# Mutating a nanobody against a YggT family protein

The target is a YggT family protein from Bacillales. The site is largely helical and also takes in a loop.

Target sequence: MGSTILQFGQYIFDVYYWLILIAIFGSWFPQFQSSKVGVWVYKLVEPYLNLFRRFIPPLGAIDFSPIIALFAFRFLRGFALEGLRQSLNMIGA

Starting nanobody: QVQLQESGGGLVQAGGSLRLSCAASERTLGDFKVGWFRQAPGREREFLAQIRAGSDATYYAESVKDRTTISRDNAKNTVYLEMNNLNADDTGIYFCAAGRGFAGPSPGIYAYWGQGTQVTVSS

In silico complex, binder last:
Amino acid sequence: MGSTILQFGQYIFDVYYWLILIAIFGSWFPQFQSSKVGVWVYKLVEPYLNLFRRFIPPLGAIDFSPIIALFAFRFLRGFALEGLRQSLNMIGA
Amino acid sequence: QVQLQESGGGLVQAGGSLRLSCAASERTLGDFKVGWFRQAPGREREFLAQIRAGSDATYYAESVKDRTTISRDNAKNTVYLEMNNLNADDTGIYFCAAGRGFAGPSPGIYAYWGQGTQVTVSS
Repeated sequence: MGSTILQFGQYIFDVYYWLILIAIFGSWFPQFQSSKVGVWVYKLVEPYLNLFRRFIPPLGAIDFSPIIALFAFRFLRGFALEGLRQSLNMIGA
Repeated sequence: QVQLQESGGGLVQAGGSLRLSCAASERTLGDFKVGWFRQAPGREREFLAQIRAGSDATYYAESVKDRTTISRDNAKNTVYLEMNNLNADDTGIYFCAAGRGFAGPSPGIYAYWGQGTQVTVSS
């Protein structure tokens, strides 16, 4: 039970990580941005990216905050999954 | 899908000022990088200014940064371009554009474009 929940949690975080990557690369392709898939990718990812835009100034015309958000997500994933594992152990799952 | 509409163009005297508006059909223009471009007859589109997605951070072309201001009013879902001390070289069609691009000021990364508004500067 707990191992399955933990694996599902890992899967969800990994999918979101790939969505962030797709958004970063898709930012060079206007055809992707306006496509049905692209619109949904950015709708899912922009709330997370905007958190970082509050604190990270752009470098001239270039917005580096999505790169920083990508690396930060790896640390967030680690902490969240460790917390989930410990919580599952506490309840005997 | 985002539909953009420019307004505020027309005939302006040299040395005068210009205030253009870019309004969007969707209520979330604040989530887009918005840029202003212009195109003089027989010339390629020229970048003027941009405002960052999700913030008020701005970037200006060096040729116009002394006299140009871009701003955003999220309550009105509108982006403005103000330009002072106009001259005849400022005559052309002014476009607003919106995109999710993180990269530089190139028109090629913007996904949505307005129809353009004509600005003519007379002497």

All structures and effects here come from computation, not from experiment. Numbering runs sequentially along each chain, without an antibody scheme. Each trial mutates the best design so far and is compared with it.

## Trial 1: p.Ile109Val and p.Tyr110Pro

In the binder's CDR3, Ile109 hydrogen-bonds through its backbone to target Gln33, and Tyr110 grazes target Pro30. Does this pair weaken or strengthen the predicted grip?

It weakens it greatly, leaving no reliable pose. Proline may distort the loop, though neither mutation is tested alone.

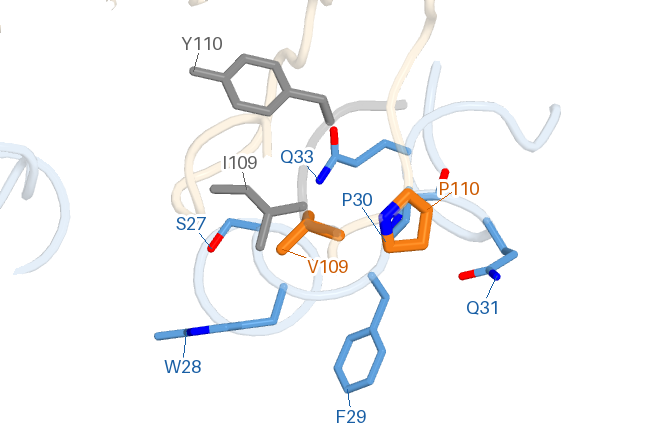
p.Ile109Val and p.Tyr110Pro overlaid on the earlier pose near target Pro30 and Gln33, with old side chains gray, new ones orange and target residues blue. Dashes in these pictures mark polar contacts in a single prediction; a bond that most other predictions lack is treated as absent in the text.

## Trial 2: p.Gly101Tyr and p.Phe102Met

CDR3's Gly101 skims target Ser27 and Gln33, while Phe102 rests against target Ile24, Ser27 and Pro66 and shares a backbone hydrogen bond with Asp63. Should we worry about binding?

Yes, it is predicted to worsen. Tyr101 takes over Ser27 and Pro66 and bonds to target Glu46, but Met102 shifts to target Trp28, Phe64 and Ile67. Losing the Asp63 bond may outweigh the new contacts.

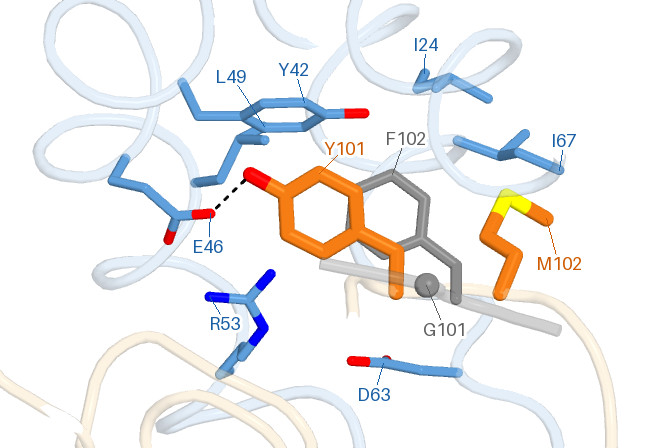
p.Gly101Tyr and p.Phe102Met with target Ile24, Glu46, Asp63 and Ile67.

## Trial 3: p.Ala53Met and p.Ile109Tyr

CDR2's Ala53 brushes target Arg53, and binder Ile109 has its backbone bond to target Gln33. Which way does predicted binding move?

Sharply downward, with no dependable placement for the binder. Either larger side chain might crowd the interface.

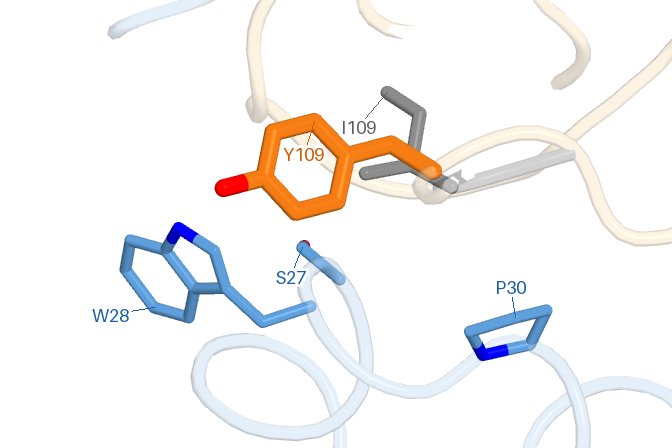
p.Ile109Tyr beside target Ser27, Trp28 and Pro30.

## Trial 4: p.Arg100Phe and p.Phe102Tyr

CDR3's Arg100 contacts target Gln33 and Tyr42 and forms a salt bridge with Glu46. Binder Phe102 meets target Ile24, Ser27, Pro66 and Asp63. Gain, loss or wash?

A predicted gain, and both mutations carry forward. Phe100 lies against Tyr42 and Glu46. Tyr102 keeps the old contacts, reaches target Leu49 and hydrogen-bonds to Glu46. Its hydroxyl plausibly replaces arginine as that acid's partner.

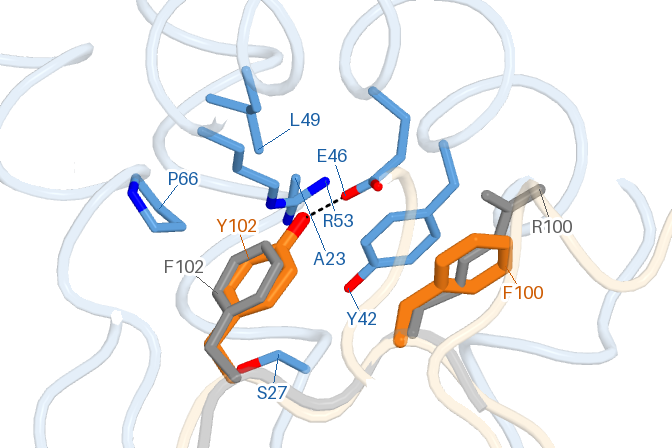
p.Arg100Phe and p.Phe102Tyr with target Tyr42, Glu46, Leu49 and Pro66.

## Trial 5: p.Arg52Trp and p.Phe100Trp

CDR2's Arg52 forms a salt bridge with target Asp63, bonds to Ile56 and Ser65, and touches Pro58 and the like-charged Arg53. Binder Phe100 lies against target Tyr42 and Glu46. Would two tryptophans compromise the hold?

Yes, the modelled hold loosens. Trp100 keeps its partners, while Trp52 trades polar bonds for contact with target Pro58, Ala61, Ile62 and Asp63. Binder Gln50 loses target Ala61, perhaps displaced by the bulky ring.

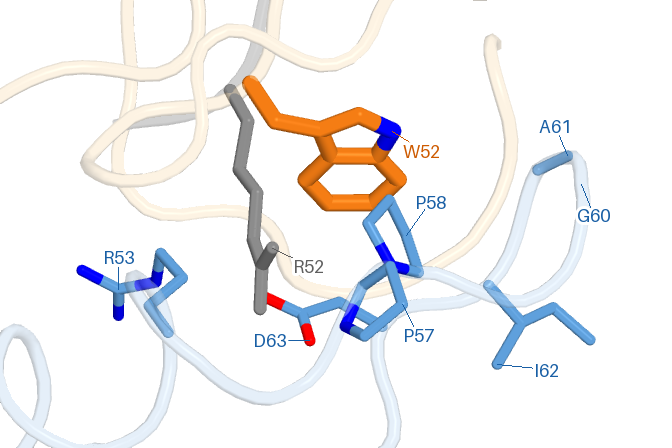
p.Arg52Trp beside target Pro58, Ala61, Ile62 and Asp63.

## Trial 6: p.Tyr59Leu and p.Phe100Gly

CDR2's Tyr59 covers target Gly60 and Ala61, and binder Phe100 covers target Tyr42 and Glu46. Is the predicted grip weaker or stronger?

Far weaker, and no trustworthy pose emerges. Removing both rings probably strips packing from two separate patches.

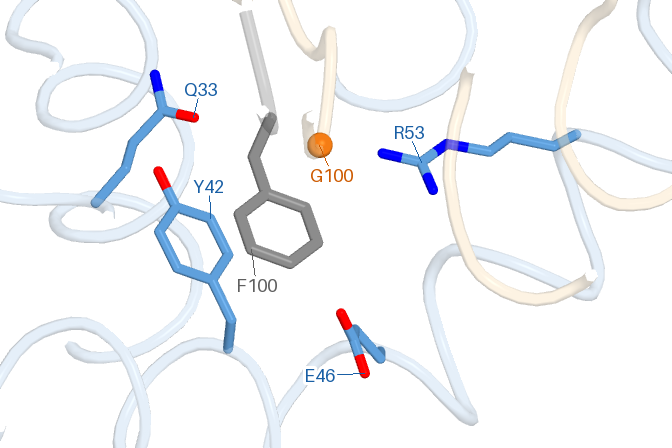
p.Phe100Gly near target Gln33, Tyr42 and Glu46.

## Trial 7: p.Gly108Pro and p.Ala111Ser

CDR3's Gly108 grazes target Trp28 and Pro30, and Ala111 nestles against target Pro30 and Gln33. Is there cause for concern?

Yes, predicted binding falls steeply, and the binder's position becomes uncertain. Proline may force an unsuitable backbone shape, or serine may suit the Pro30 contact poorly.

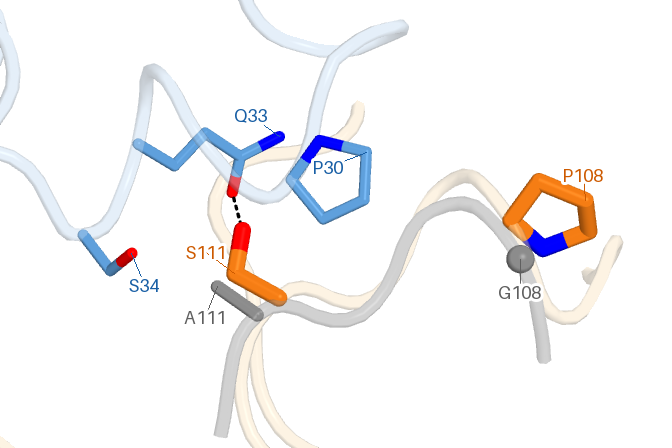
p.Gly108Pro and p.Ala111Ser near target Pro30, Gln33 and Ser34.

## Trial 8: p.Ala53Ser and p.Gly108Phe

Binder Ala53 only skims target Glu46, Asn50 and Arg53, as Gly108 does target Trp28 and Pro30. In which direction does computed binding change?

In neither, to speak of, and the pair is set aside. Ser53 hydrogen-bonds to all three neighbors, while Phe108 just brushes Pro30. Such bonds may merely replace bonds to water.

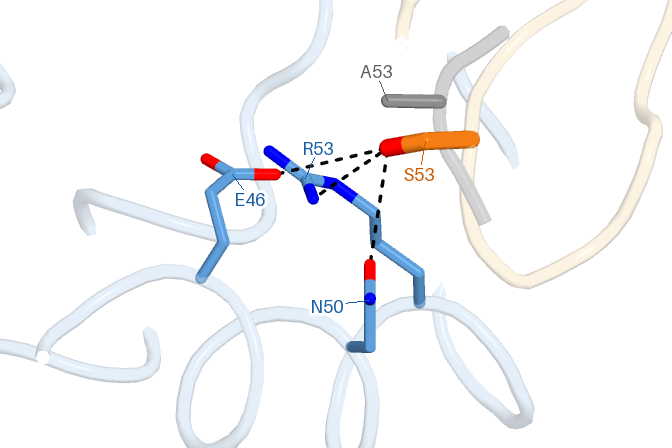
p.Ala53Ser with target Glu46, Asn50 and Arg53.

## Trial 9: p.Arg27His and p.Pro105Lys

CDR1's Arg27 lightly touches target Val39 and Lys43, and CDR3's Pro105 sits against target Ala61. Is this a gain, a loss or a wash?

A gain in predicted binding, so both are kept. His27 has no lasting contact and Lys105 only grazes Ala61. Other binder contacts shift both ways, so they explain little. Removing a positive charge near Lys43 might help.

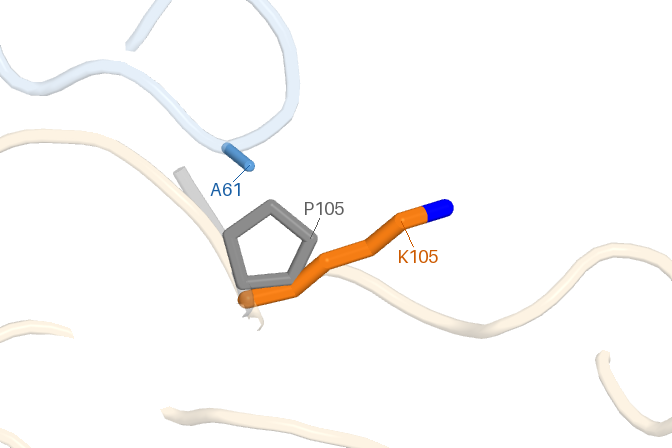
p.Pro105Lys beside target Ala61.

## Trial 10: p.Gln50Leu and p.Gly108Trp

CDR2's Gln50 now just brushes target Ala61, and binder Gly108 skims target Pro30. Is the hold likely to suffer?

Yes, severely, according to the prediction. Leu50 leaves the target, Trp108 adds no real contact, and binder Arg52 loses its bonds to the backbone of target Arg53 and Ile56. Gln50 may help position CDR2.

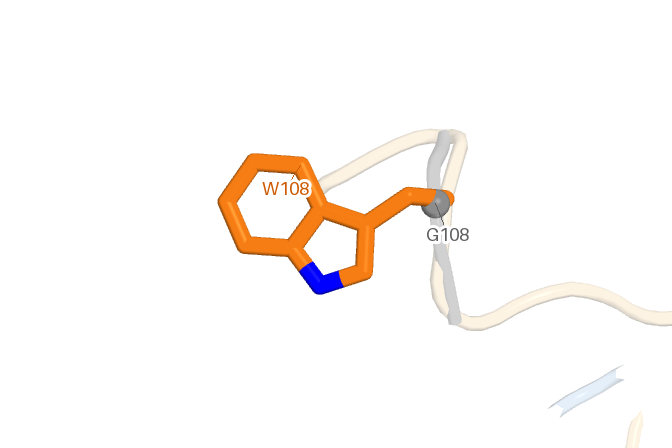
p.Gly108Trp, with no target residue near enough to draw.

## Trial 11: p.Arg52Phe and p.Ala103Phe

Binder Arg52 has several hydrogen bonds and a salt bridge to target Asp63, but sits close to target Arg53. CDR3's Ala103 touches target Ile62. Do phenylalanines weaken or strengthen the predicted grip?

They strengthen it, and both carry forward. Phe52 lies along target Pro58, Ala61 and Asp63, and binder Gln50 regains its bond to Ala61. Phe103 reaches target Ile24, Trp28, Ile62 and Ile67. Filling that hydrophobic patch probably helps, though the credit cannot be divided.

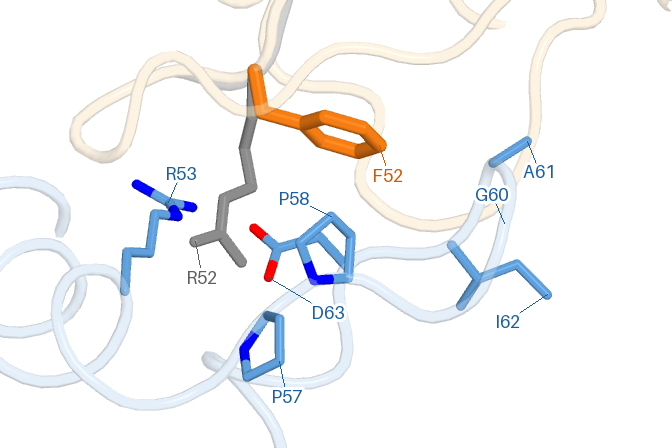
p.Arg52Phe with target Arg53, Pro58, Ala61 and Asp63.

## Trial 12: p.Tyr59Thr and p.Ala111Val

Binder Tyr59 covers target Gly60 and Ala61, and Ala111 meets target Pro30 and Gln33. Should these changes worry us?

Yes, binding is expected to worsen. Thr59 bonds to Gly60's backbone and Val111 adds target Ser34, but binder Gln50 loses its Ala61 bond and Ile109 lets go of target Trp28 and Gln33. Valine may nudge CDR3 away.

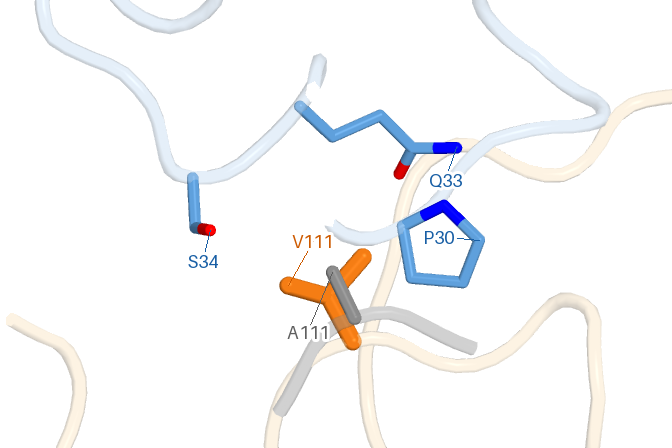
p.Ala111Val with target Pro30, Gln33 and Ser34.

## Trial 13: p.Tyr102Val and p.Ile109Leu

Binder Tyr102 touches target Ile24, Ser27, Tyr42, Leu49 and Pro66 and bonds to Glu46 and Asp63. Binder Ile109 holds target Trp28 and Gln33. Where does predicted binding go?

Far downward. Val102 keeps Asp63 and Pro66 but loses Glu46 and most of the packing. Leu109 makes only glancing contacts, and binder Phe103 loses target Ile24 and Ile67. Valine is probably too short to anchor the loop.

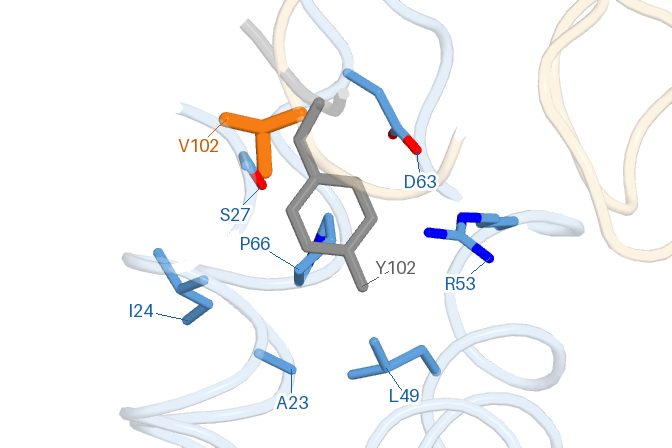
p.Tyr102Val with target Ile24, Leu49, Asp63 and Pro66.

## Trial 14: p.Phe52Leu and p.Gly99Leu

Binder Phe52 lies along target Pro58, Ala61 and Asp63, and CDR3's Gly99 grazes target Gln33. Gain, loss or wash?

A large predicted loss, without a credible pose. Position 99 may lack room for a side chain, or leucine may cover the target loop poorly.

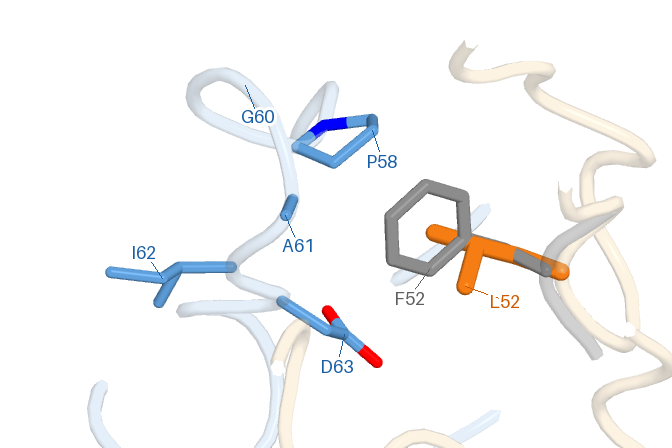
p.Phe52Leu overlaid on the earlier pose near target Pro58, Ala61 and Asp63.

## Trial 15: p.Phe100Trp and p.Gly108Leu

Binder Phe100 contacts target Gln33, Tyr42 and Glu46, while Gly108 skims target Trp28 and Pro30. Would extra bulk compromise the hold?

Probably not; the modelled hold stays about the same, and the pair is not kept. Trp100 adds target Val39, and Leu108 stays peripheral. This tolerance suggests that Trp52 caused the loss in trial 5.

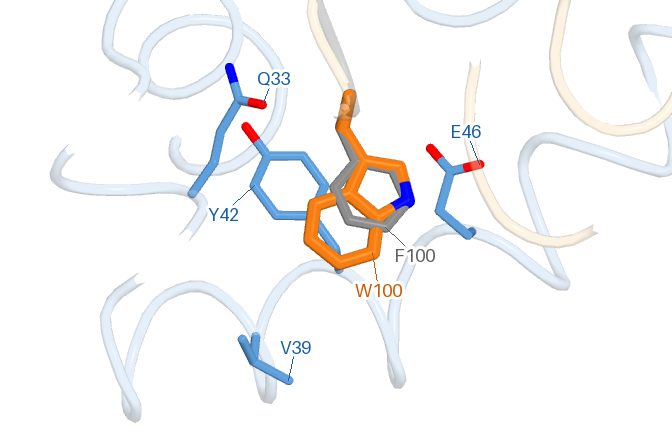
p.Phe100Trp with target Gln33, Val39, Tyr42 and Glu46.

## Trial 16: p.Asp31Thr and p.Ser55Gly

CDR1's Asp31 brushes target Glu46, and CDR2's Ser55 leans on target Arg53. Does the predicted grip weaken or strengthen?

It is essentially unchanged, and neither mutation is kept. Thr31 still brushes Glu46 and Gly55 loses contact, suggesting that both positions contribute little.

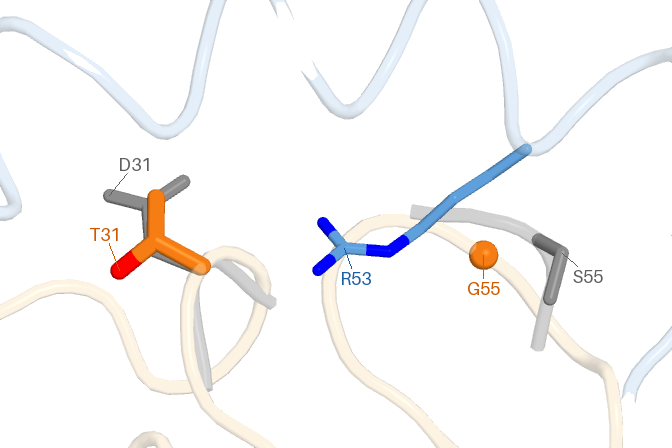
p.Asp31Thr and p.Ser55Gly, with target Arg53 drawn.

## What this target wants

The best design comes from trial 11 and carries p.Arg27His, p.Arg52Phe, p.Arg100Phe, p.Phe102Tyr, p.Ala103Phe and p.Pro105Lys. It is predicted to bind far better than the start, with a confidently modelled interface.

Final nanobody: QVQLQESGGGLVQAGGSLRLSCAASEHTLGDFKVGWFRQAPGREREFLAQIFAGSDATYYAESVKDRTTISRDNAKNTVYLEMNNLNADDTGIYFCAAGFGYFGKSPGIYAYWGQGTQVTVSS

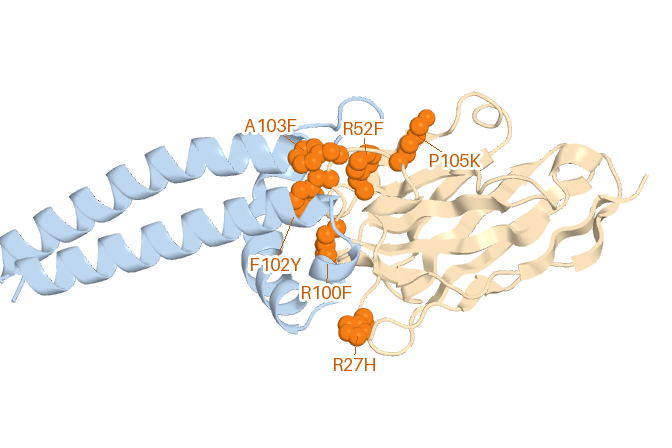
The final complex, with the target pale blue, the binder pale orange and the changed side chains as orange spheres.

The predictions favor three aromatic residues in CDR3: Phe or Trp at 100 against target Tyr42, Tyr102 bonding to target Glu46, and Phe103 in the hydrophobic patch of target Ile24, Trp28, Ile62 and Ile67. In CDR2, they favor Phe52 and Tyr59 against the target loop from Pro58 to Asp63, with Gln50 bonding to its backbone. Binder Ile109 and a small Ala111 suit the target surface from Trp28 to Gln33.

Because mutations come in pairs, blame for any one is tentative. Still, the predictions discourage shrinking the aromatic anchors, replacing Ile109, and placing Trp at 52, Leu at 50 or 99, or Pro at 108 or 110. Extra hydrogen bonds at binder position 53 and bulk at 108 bring no evident benefit.